A nanobody against a Novosphingobium SnoaL-like domain-containing protein

The surface covered by this nanobody is made from two helical stretches of the target, a SnoaL-like domain-containing protein from Novosphingobium, together with neighboring loop and strand residues. Phenylalanines, valines, a leucine and a tyrosine give it nonpolar character, and glutamates and arginines add charge. Experimental measurements play no part here: all structures and binding effects are computational predictions.

Target sequence: MTTNKDRALEACRLLSERDLDTMFAAFAEDGTWTMPYLPDRFAFAGERDKTAMRELLDGFLGGFEHFEFHVEQAVADGDTVAILGKSYGIGPRSAIYRNTYHLFFTYRDGVLLKVRELFDPYQVEAYVAQVEAQAA

Starting nanobody sequence: DVQLQASGGGSVQAGGSLRLSCVASQNIGNIALMGWYRQVPGSQRERVALIFIFYTKLAGSVEGRFTISRDNAKNSIYLQMNNLKPEDSAVYYCRAEGKDDYWGQGTQVTVSS

This is the structural model for those sequences.
């Protein structure tokens, strides 16, 4: 019997492989993905539907020459799974991206309905600054 | 090979607006770093705007007046130029940087007093 914890771990594995087709096939059509940051401060902030979030991840992950996502801990309770994770990526011009993540997955009848994602926004900005400096 | 075609240039009075377009021959969703540059005769090309994923950066001289955007469905990036000044007159080039470095052929912008 596949648990929601098993489903969340599989989603993270697919993210690490950048197999977004398979990952998003398991995401509900009315699903949402939220990065609850101030929209005036951070371009990634806000709630996105399935299509918009797929587009964001295609752009962000597609820029990496190398990308890994690793689960450090997962805790499940009923329809929810909390993930502590880390990423490592090598982007354009050898720019290095590292981050840490808290992902909160909410399931509906075994289908992913909501993701709430927190990470260090300064690590995103540091990565962007590396790429920006090298593009000169 | 990616081919870039810039368009939308022309002549406009100071204070006017233009929108430049750059269309790629291939899907640009995997090209993370794109931008606009400009050059006047006798000078080096200077960066005007950069777009990386969902982040944008404008040169200080155009900040607040220009906006760069991306539409992956149309394989395009855009430069919206508002409140144009004579010093903005130049040939504008788009650039796409991925595995290789690609430049468009440019489009002329002329701003008269």
């Amino acid at each position: 019997m596949t648990t929601n914890k098993d489903r969340a771990l599989e989603a993270c594995r697919l993210l690490s492989e950048r197999d977004l087709d398979t990952m998003f096939a398991a995401f509900a059509e009315d699903g949402t993905w939220t990065m609850p940051y101030l929209p005036d401060r951070f371009a990634f902030a806000g709630e996105r539907d399935k299509t918009a979030m797929r587009e964001l991840l295609d752009g962000f992950l597609g820029g990496f020459e190398h990308f890994e996502f690793h689960v450090e801990q997962a805790v499940a309770d009923g329809d929810t799974v909390a993930i502590l994770g880390k990423s490592y990526g090598i982007g354009p011009r050898s720019a290095i991206y590292r981050n840490t993540y808290h992902l909160f997955f909410t399931y509906r009848d075994g289908v992913l309905l909501k993701v709430r994602e927190l990470f260090d926004p300064y690590q995103v900005e540091a990565y962007v600054a590396q790429v920006e400096a090298q593009a000169a | 090979d990616v081919q870039l075609q810039a368009s939308g240039g022309g002549s406009v009075q100071a204070g006017g607006s233009l929108r430049l377009s750059c269309v790629a021959s291939q899907n640009i969703g995997n090209i993370a770093l794109m931008g606009w540059y400009r050059q006047v005769p006798g000078s080096q090309r200077e960066r005007v705007a950069l777009i990386f994923i969902f982040y944008t950066k404008l040169a200080g001289s155009v900040e607040g007046r220009f906006t760069i955007s991306r539409d992956n469905a149309k394989n395009s990036i855009y430069l919206q130029m508002n409140n144009l000044k004579p010093e903005d007159s130049a040939v504008y080039y788009c650039r796409a940087e991925g595995k290789d470095d690609y430049w468009g052929q440019g489009t002329q912008v002329t701003v008269s007093s």

Residues are numbered sequentially along each chain, without an antibody numbering scheme. Each variant makes one or more swaps in the template, meaning the best design so far, and swaps always refer to nanobody residues.

The first variant is L33H/F54D. In the starting design, L33 in CDR1 rests against target V131, and F54 in CDR2 lies against target A43, F44 and L56. The calculation disfavors the pair and finds no reliable placement for the nanobody. Both swaps bring polar groups to nonpolar partners, where shedding water is probably costly, but their effects cannot be separated.

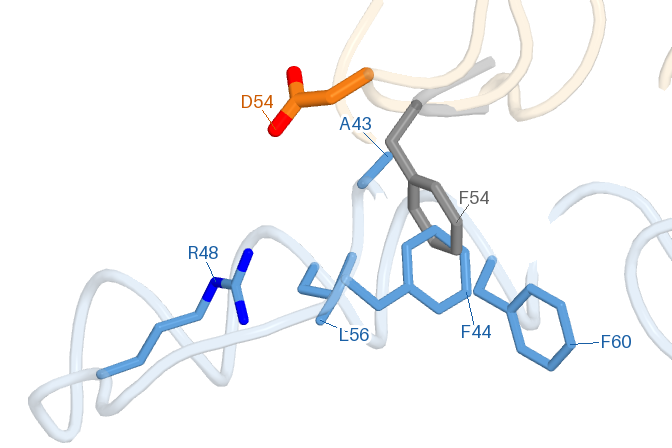
F54D is shown with target A43, F44, R48, L56 and F60, with the old side chain in gray, the new one in orange and target residues in blue. Each close-up shows one of several predicted models, with close polar atoms joined by dashes; the description keeps to bonds found in a majority of the models.

R95L replaces a CDR3 arginine that hydrogen-bonds to the backbone of target A135 and sits close to the like charge of target R93. This swap is disfavored, and the binding geometry becomes uncertain. Leucine removes the repulsion but also the hydrogen-bonding side chain, which may matter more in this template.

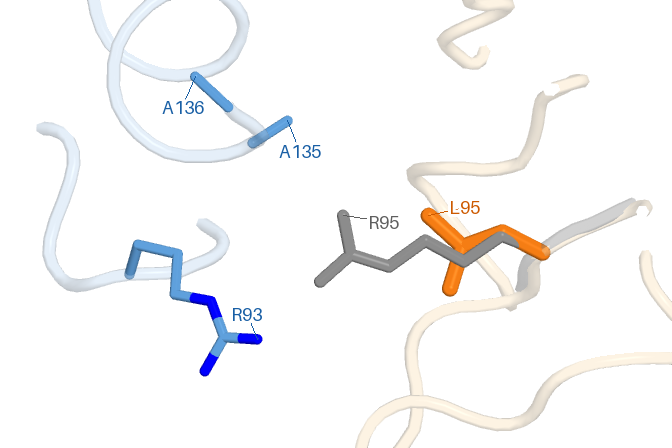
R95L is laid onto the template's pose beside target R93, A135 and A136.

F52L changes a CDR2 ring that presses against target Y127 and V128. The calculation favors the template over this variant, for which it gives no dependable pose. Leucine is also hydrophobic, so the size or flat aromatic face of phenylalanine is the likely difference.

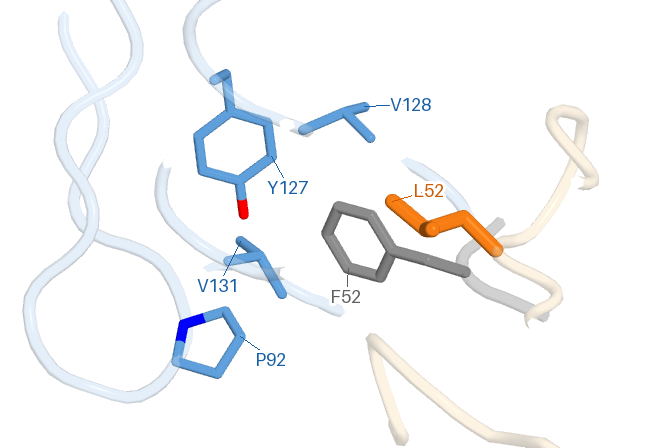
F52L is shown with target P92, Y127, V128 and V131.

L33I/I53V/F54D alters three nonpolar contacts: L33 with target V131, I53 in CDR2 with target F60, and F54 with target A43, F44 and L56. The combination is disfavored, and its contacts cannot be assigned with confidence. Aspartate is the natural suspect, since it brings a charge to a nonpolar patch while the other swaps are conservative, but it is not tested alone.

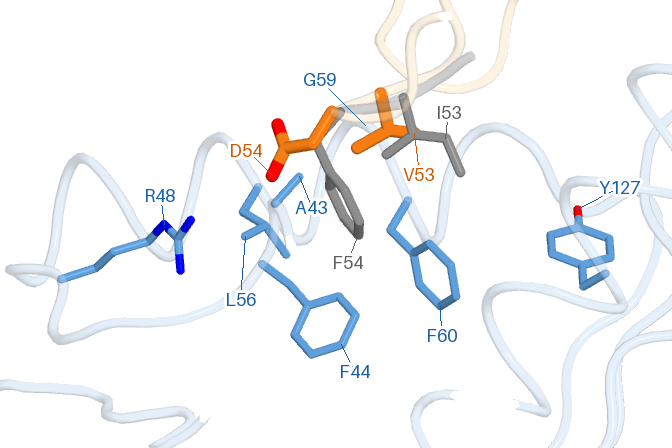
F54D and I53V are laid onto the template's pose near target F44, L56, G59 and F60.

Y55S puts a small polar residue in place of the CDR2 tyrosine that touches target F44, V124 and V128. Serine is disfavored by the calculation, which cannot settle on a bound arrangement. It keeps a hydroxyl but presumably cannot fill the space that the ring occupies between the target's loop and helix.

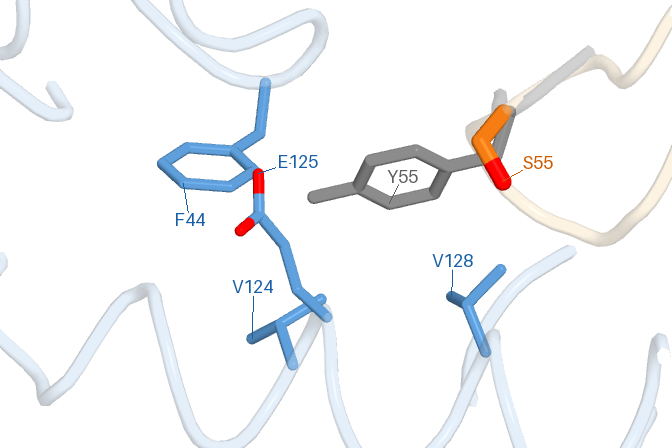
Y55S is laid onto the template's pose with target F44, V124, E125 and V128.

In L33Y/Y55N/R95V, the same tyrosine changes along with L33, which touches target V131, and R95, which bonds to the backbone of target A135. The calculation disfavors this variant and yields no trustworthy pose. That agrees with the single swaps at nanobody positions 55 and 95, and says little about tyrosine at 33.

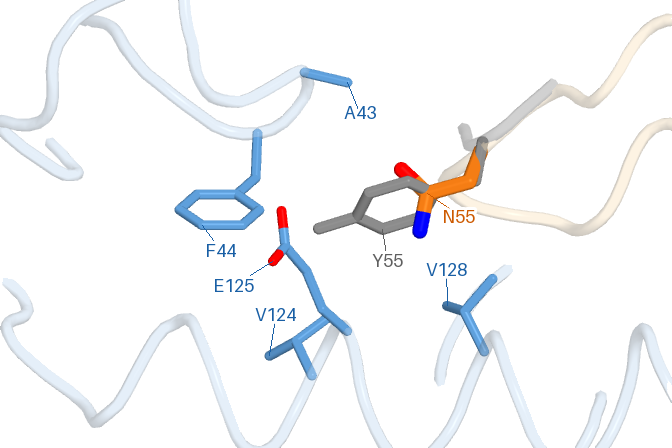
Y55N is laid onto the template's pose with target A43, F44, V124, E125 and V128.

Y55W offers a larger aromatic ring where tyrosine meets target F44, V124 and V128. Tryptophan is disfavored, and the nanobody's position is left in doubt. Since both a smaller and a larger side chain fare worse, the site appears to suit the particular shape of tyrosine.

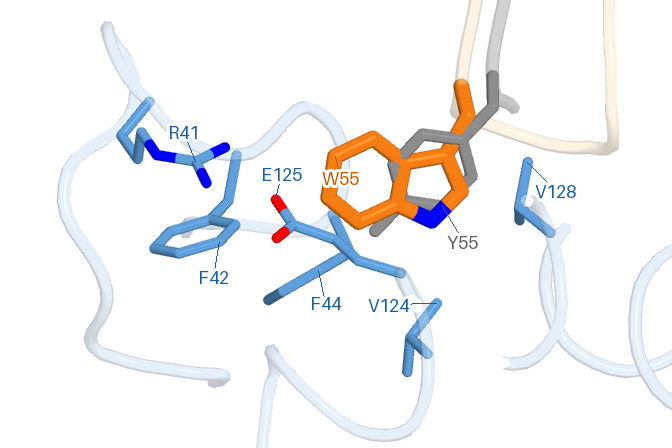
Y55W is shown with target R41, F42, F44, V124, E125 and V128.

I53Y/F54I/K57Q lies entirely in CDR2. In the template, I53 touches target F60, F54 touches target A43, F44 and L56, and K57 forms a salt bridge with target E132. The three swaps together are disfavored, with no well-defined complex to inspect. Extra bulk at 53, branching at 54 or the missing charge at 57 could each contribute.

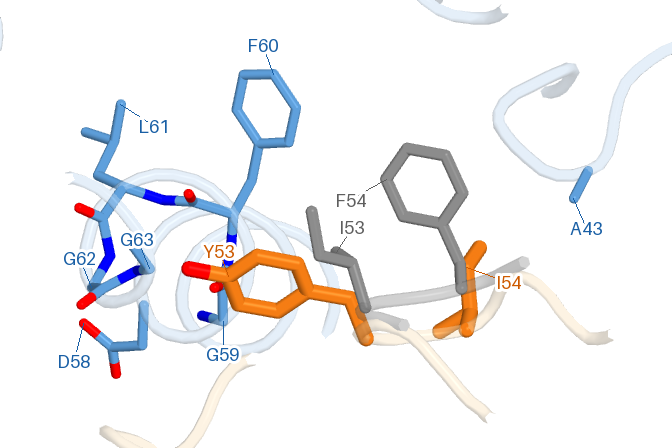
F54I and I53Y are laid onto the template's pose near target A43 and the stretch from D58 to G63.

K57D reverses the charge of the lysine that lies against target E132 and pairs with it. The calculation disfavors the reversal, so the starting design remains the template. No reliable pose emerges, but replacing an attraction with repulsion between two carboxylates is a plausible cause.

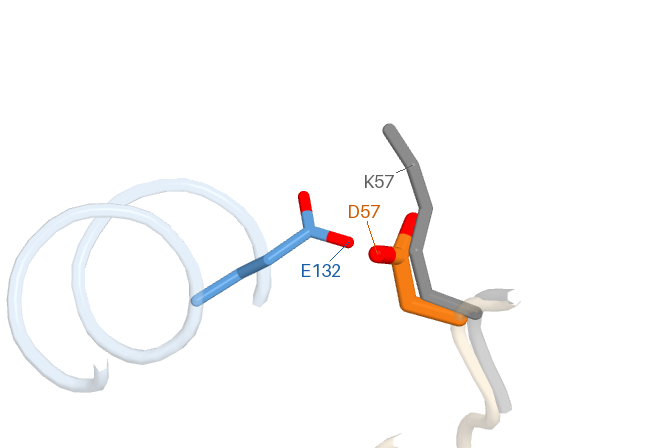
K57D is laid onto the template's pose beside target E132.

E97Q neutralizes the CDR3 glutamate that forms a salt bridge with target R93. This swap is favored by the calculation and enters the template. The glutamine only grazes target V131 and E132. Elsewhere, nanobody L33 gains contact with target V128 and E132, nanobody Y55 loses contact with target F44, and nanobody R95 is no longer close to target R93. The interface seems to shift, and wider packing on the helix with less repulsion between arginines may outweigh the lost salt bridge.

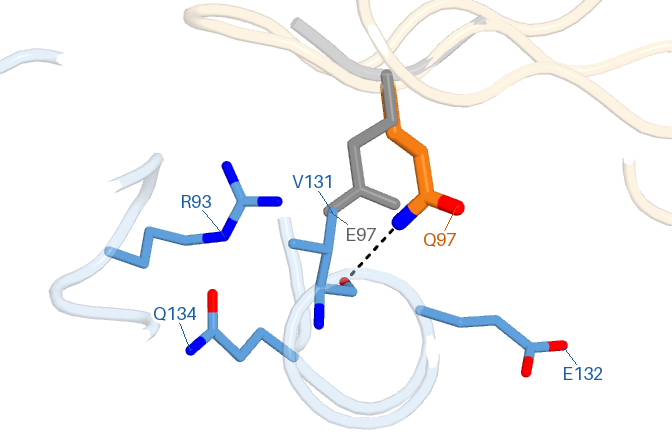
E97Q is shown with target R93, V131, E132 and Q134, with the previous nanobody laid onto the variant's pose.

I31H changes a CDR1 isoleucine that has no consistent contact with the target. The calculation favors histidine, which is carried forward alongside Q97. The new residue lies against target F60, G63, F64, P92 and Y127, and it hydrogen-bonds to target Y127 and to the backbone of target F60. A ring that can both pack and form hydrogen bonds probably suits this mixture of aromatic side chains and accessible backbone.

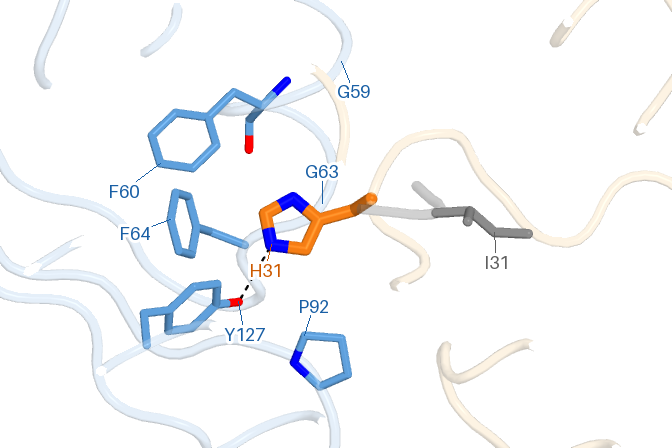
I31H is shown with target G59, F60, G63, F64, P92 and Y127.

L50S/I53F shrinks one CDR2 residue and enlarges another. In the current template, L50 rests on target E132, and I53 on target G59 and F60. The pair is disfavored and is not kept. Phenylalanine at 53 reaches the same partners as isoleucine, while serine at 50 hardly reaches target E132. That glutamate also loses its hydrogen bond with Y37 and its salt bridge with R47, both in the nanobody framework, and nanobody L33 loses target V128. New contacts form from nanobody H31, F52 and F54 to target G63, V131 and A43, respectively. The losses around target E132 likely outweigh these gains, although neither swap is isolated.

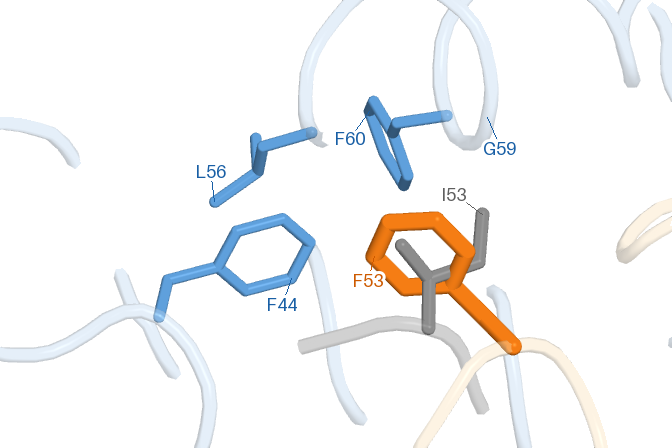
I53F is shown with target F44, L56, G59 and F60.

I53V/F54A makes two neighboring side chains smaller. I53 touches target G59 and F60, while F54 now contacts target F44, L56, F60 and V124 and shares a backbone-to-backbone hydrogen bond with target F44. Favored by the calculation, this variant becomes the template. Alanine keeps only the packing against target F44, but valine reaches target F44 and L56 as well as G59 and F60. Nanobody Y55 regains target F44, and nanobody H31 adds target G62. Less bulk may let CDR2 settle more closely, with valine taking over part of the ring's role. The credit belongs to the two swaps together.

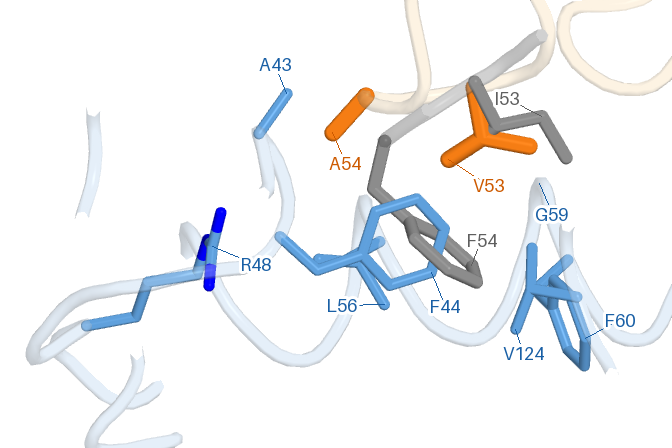
F54A and I53V are shown with target A43, F44, L56, G59, F60 and V124.

N30D/H31F/Q97I spans CDR1 and CDR3. In this template, N30 brushes target E55, D58 and G59, H31 lies against target G59, G62 and G63, and Q97 hydrogen-bonds to the backbone of target V131. The calculation favors the variant, and all three swaps are kept. Isoleucine at 97 sits against target V131 and A135, whereas D30 only skims target G62 and G63, and F31 only skims target G63. Nanobody A32, F52 and A54 gain contacts with target P92, V124 and A43, respectively, and the backbone of nanobody G98 loses a hydrogen bond to target R93. Added nonpolar packing is a reasonable explanation, but no single swap can be credited, and the contacts do not explain what D30 or F31 adds.

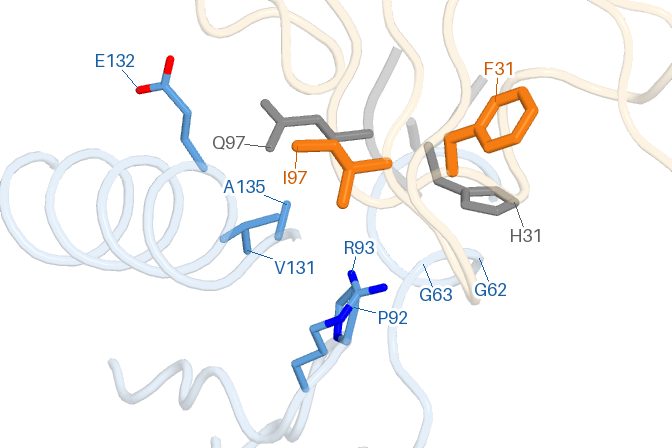
Q97I and H31F are shown with target G62, G63, P92, R93, V131, E132 and A135.

D30L/L50H replaces the aspartate in light contact with target G62 and G63 and the leucine resting on target E132. This variant is strongly disfavored by the calculation, and the template stands. No dependable bound structure is obtained. Position 50 is the likelier source, because nanobody D30 makes so little contact and the other variant with a polar residue at 50 is also disfavored, though both variants carry a second swap.

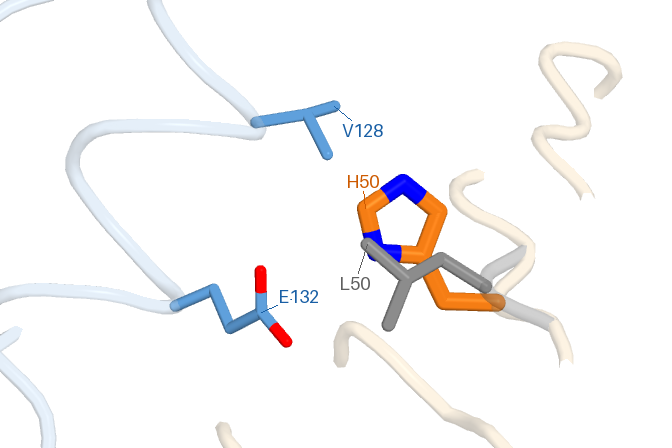
L50H is laid onto the template's pose beside target V128 and E132.

The best design overall differs from the start by N30D/I31F/I53V/F54A/E97I. The calculation favors it over the starting nanobody by a large margin and predicts its interface with confidence.

Final nanobody sequence: DVQLQASGGGSVQAGGSLRLSCVASQNIGDFALMGWYRQVPGSQRERVALIFVAYTKLAGSVEGRFTISRDNAKNSIYLQMNNLKPEDSAVYYCRAIGKDDYWGQGTQVTVSS

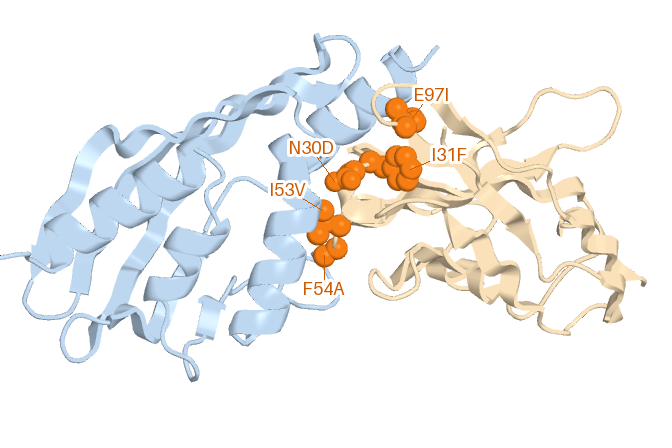
The whole final complex is shown with the target in pale blue, the nanobody in pale orange and the side chains that differ from the start as orange spheres.

Against this target, the predictions favor a closely fitted nonpolar core in CDR2. Nanobody F52 covers target F60, V124, Y127 and V128, and nanobody Y55 covers target F44, V124, E125 and V128. Single swaps in the starting design support keeping both rings. Between them, the smaller pair V53 and A54 is favored against target A43, F44, L56, G59 and F60. Nonpolar side chains extend this core, with nanobody L33 on target V128, V131 and E132, and nanobody A32 on target P92. At nanobody position 97, a neutral residue is favored over glutamate despite the lost salt bridge. Both favored variants that change nanobody position 31 place a ring there, though only histidine is tested alone.

The predictions also favor keeping target E132 surrounded, with packing from nanobody L50, a hydrogen bond from nanobody Y37 and a salt bridge from nanobody R47. Nanobody N72 bonds to target E55 and nanobody D101 touches target A135, but neither is varied. The nanobody swaps to avoid are F52L, Y55S, Y55W, K57D and R95L, even though K57 and R95 are not among the final design's predicted contacts. With less certainty, because the evidence comes from combined swaps, the predictions also argue against a polar residue at nanobody position 50, a large aromatic at 53 and aspartate at 54.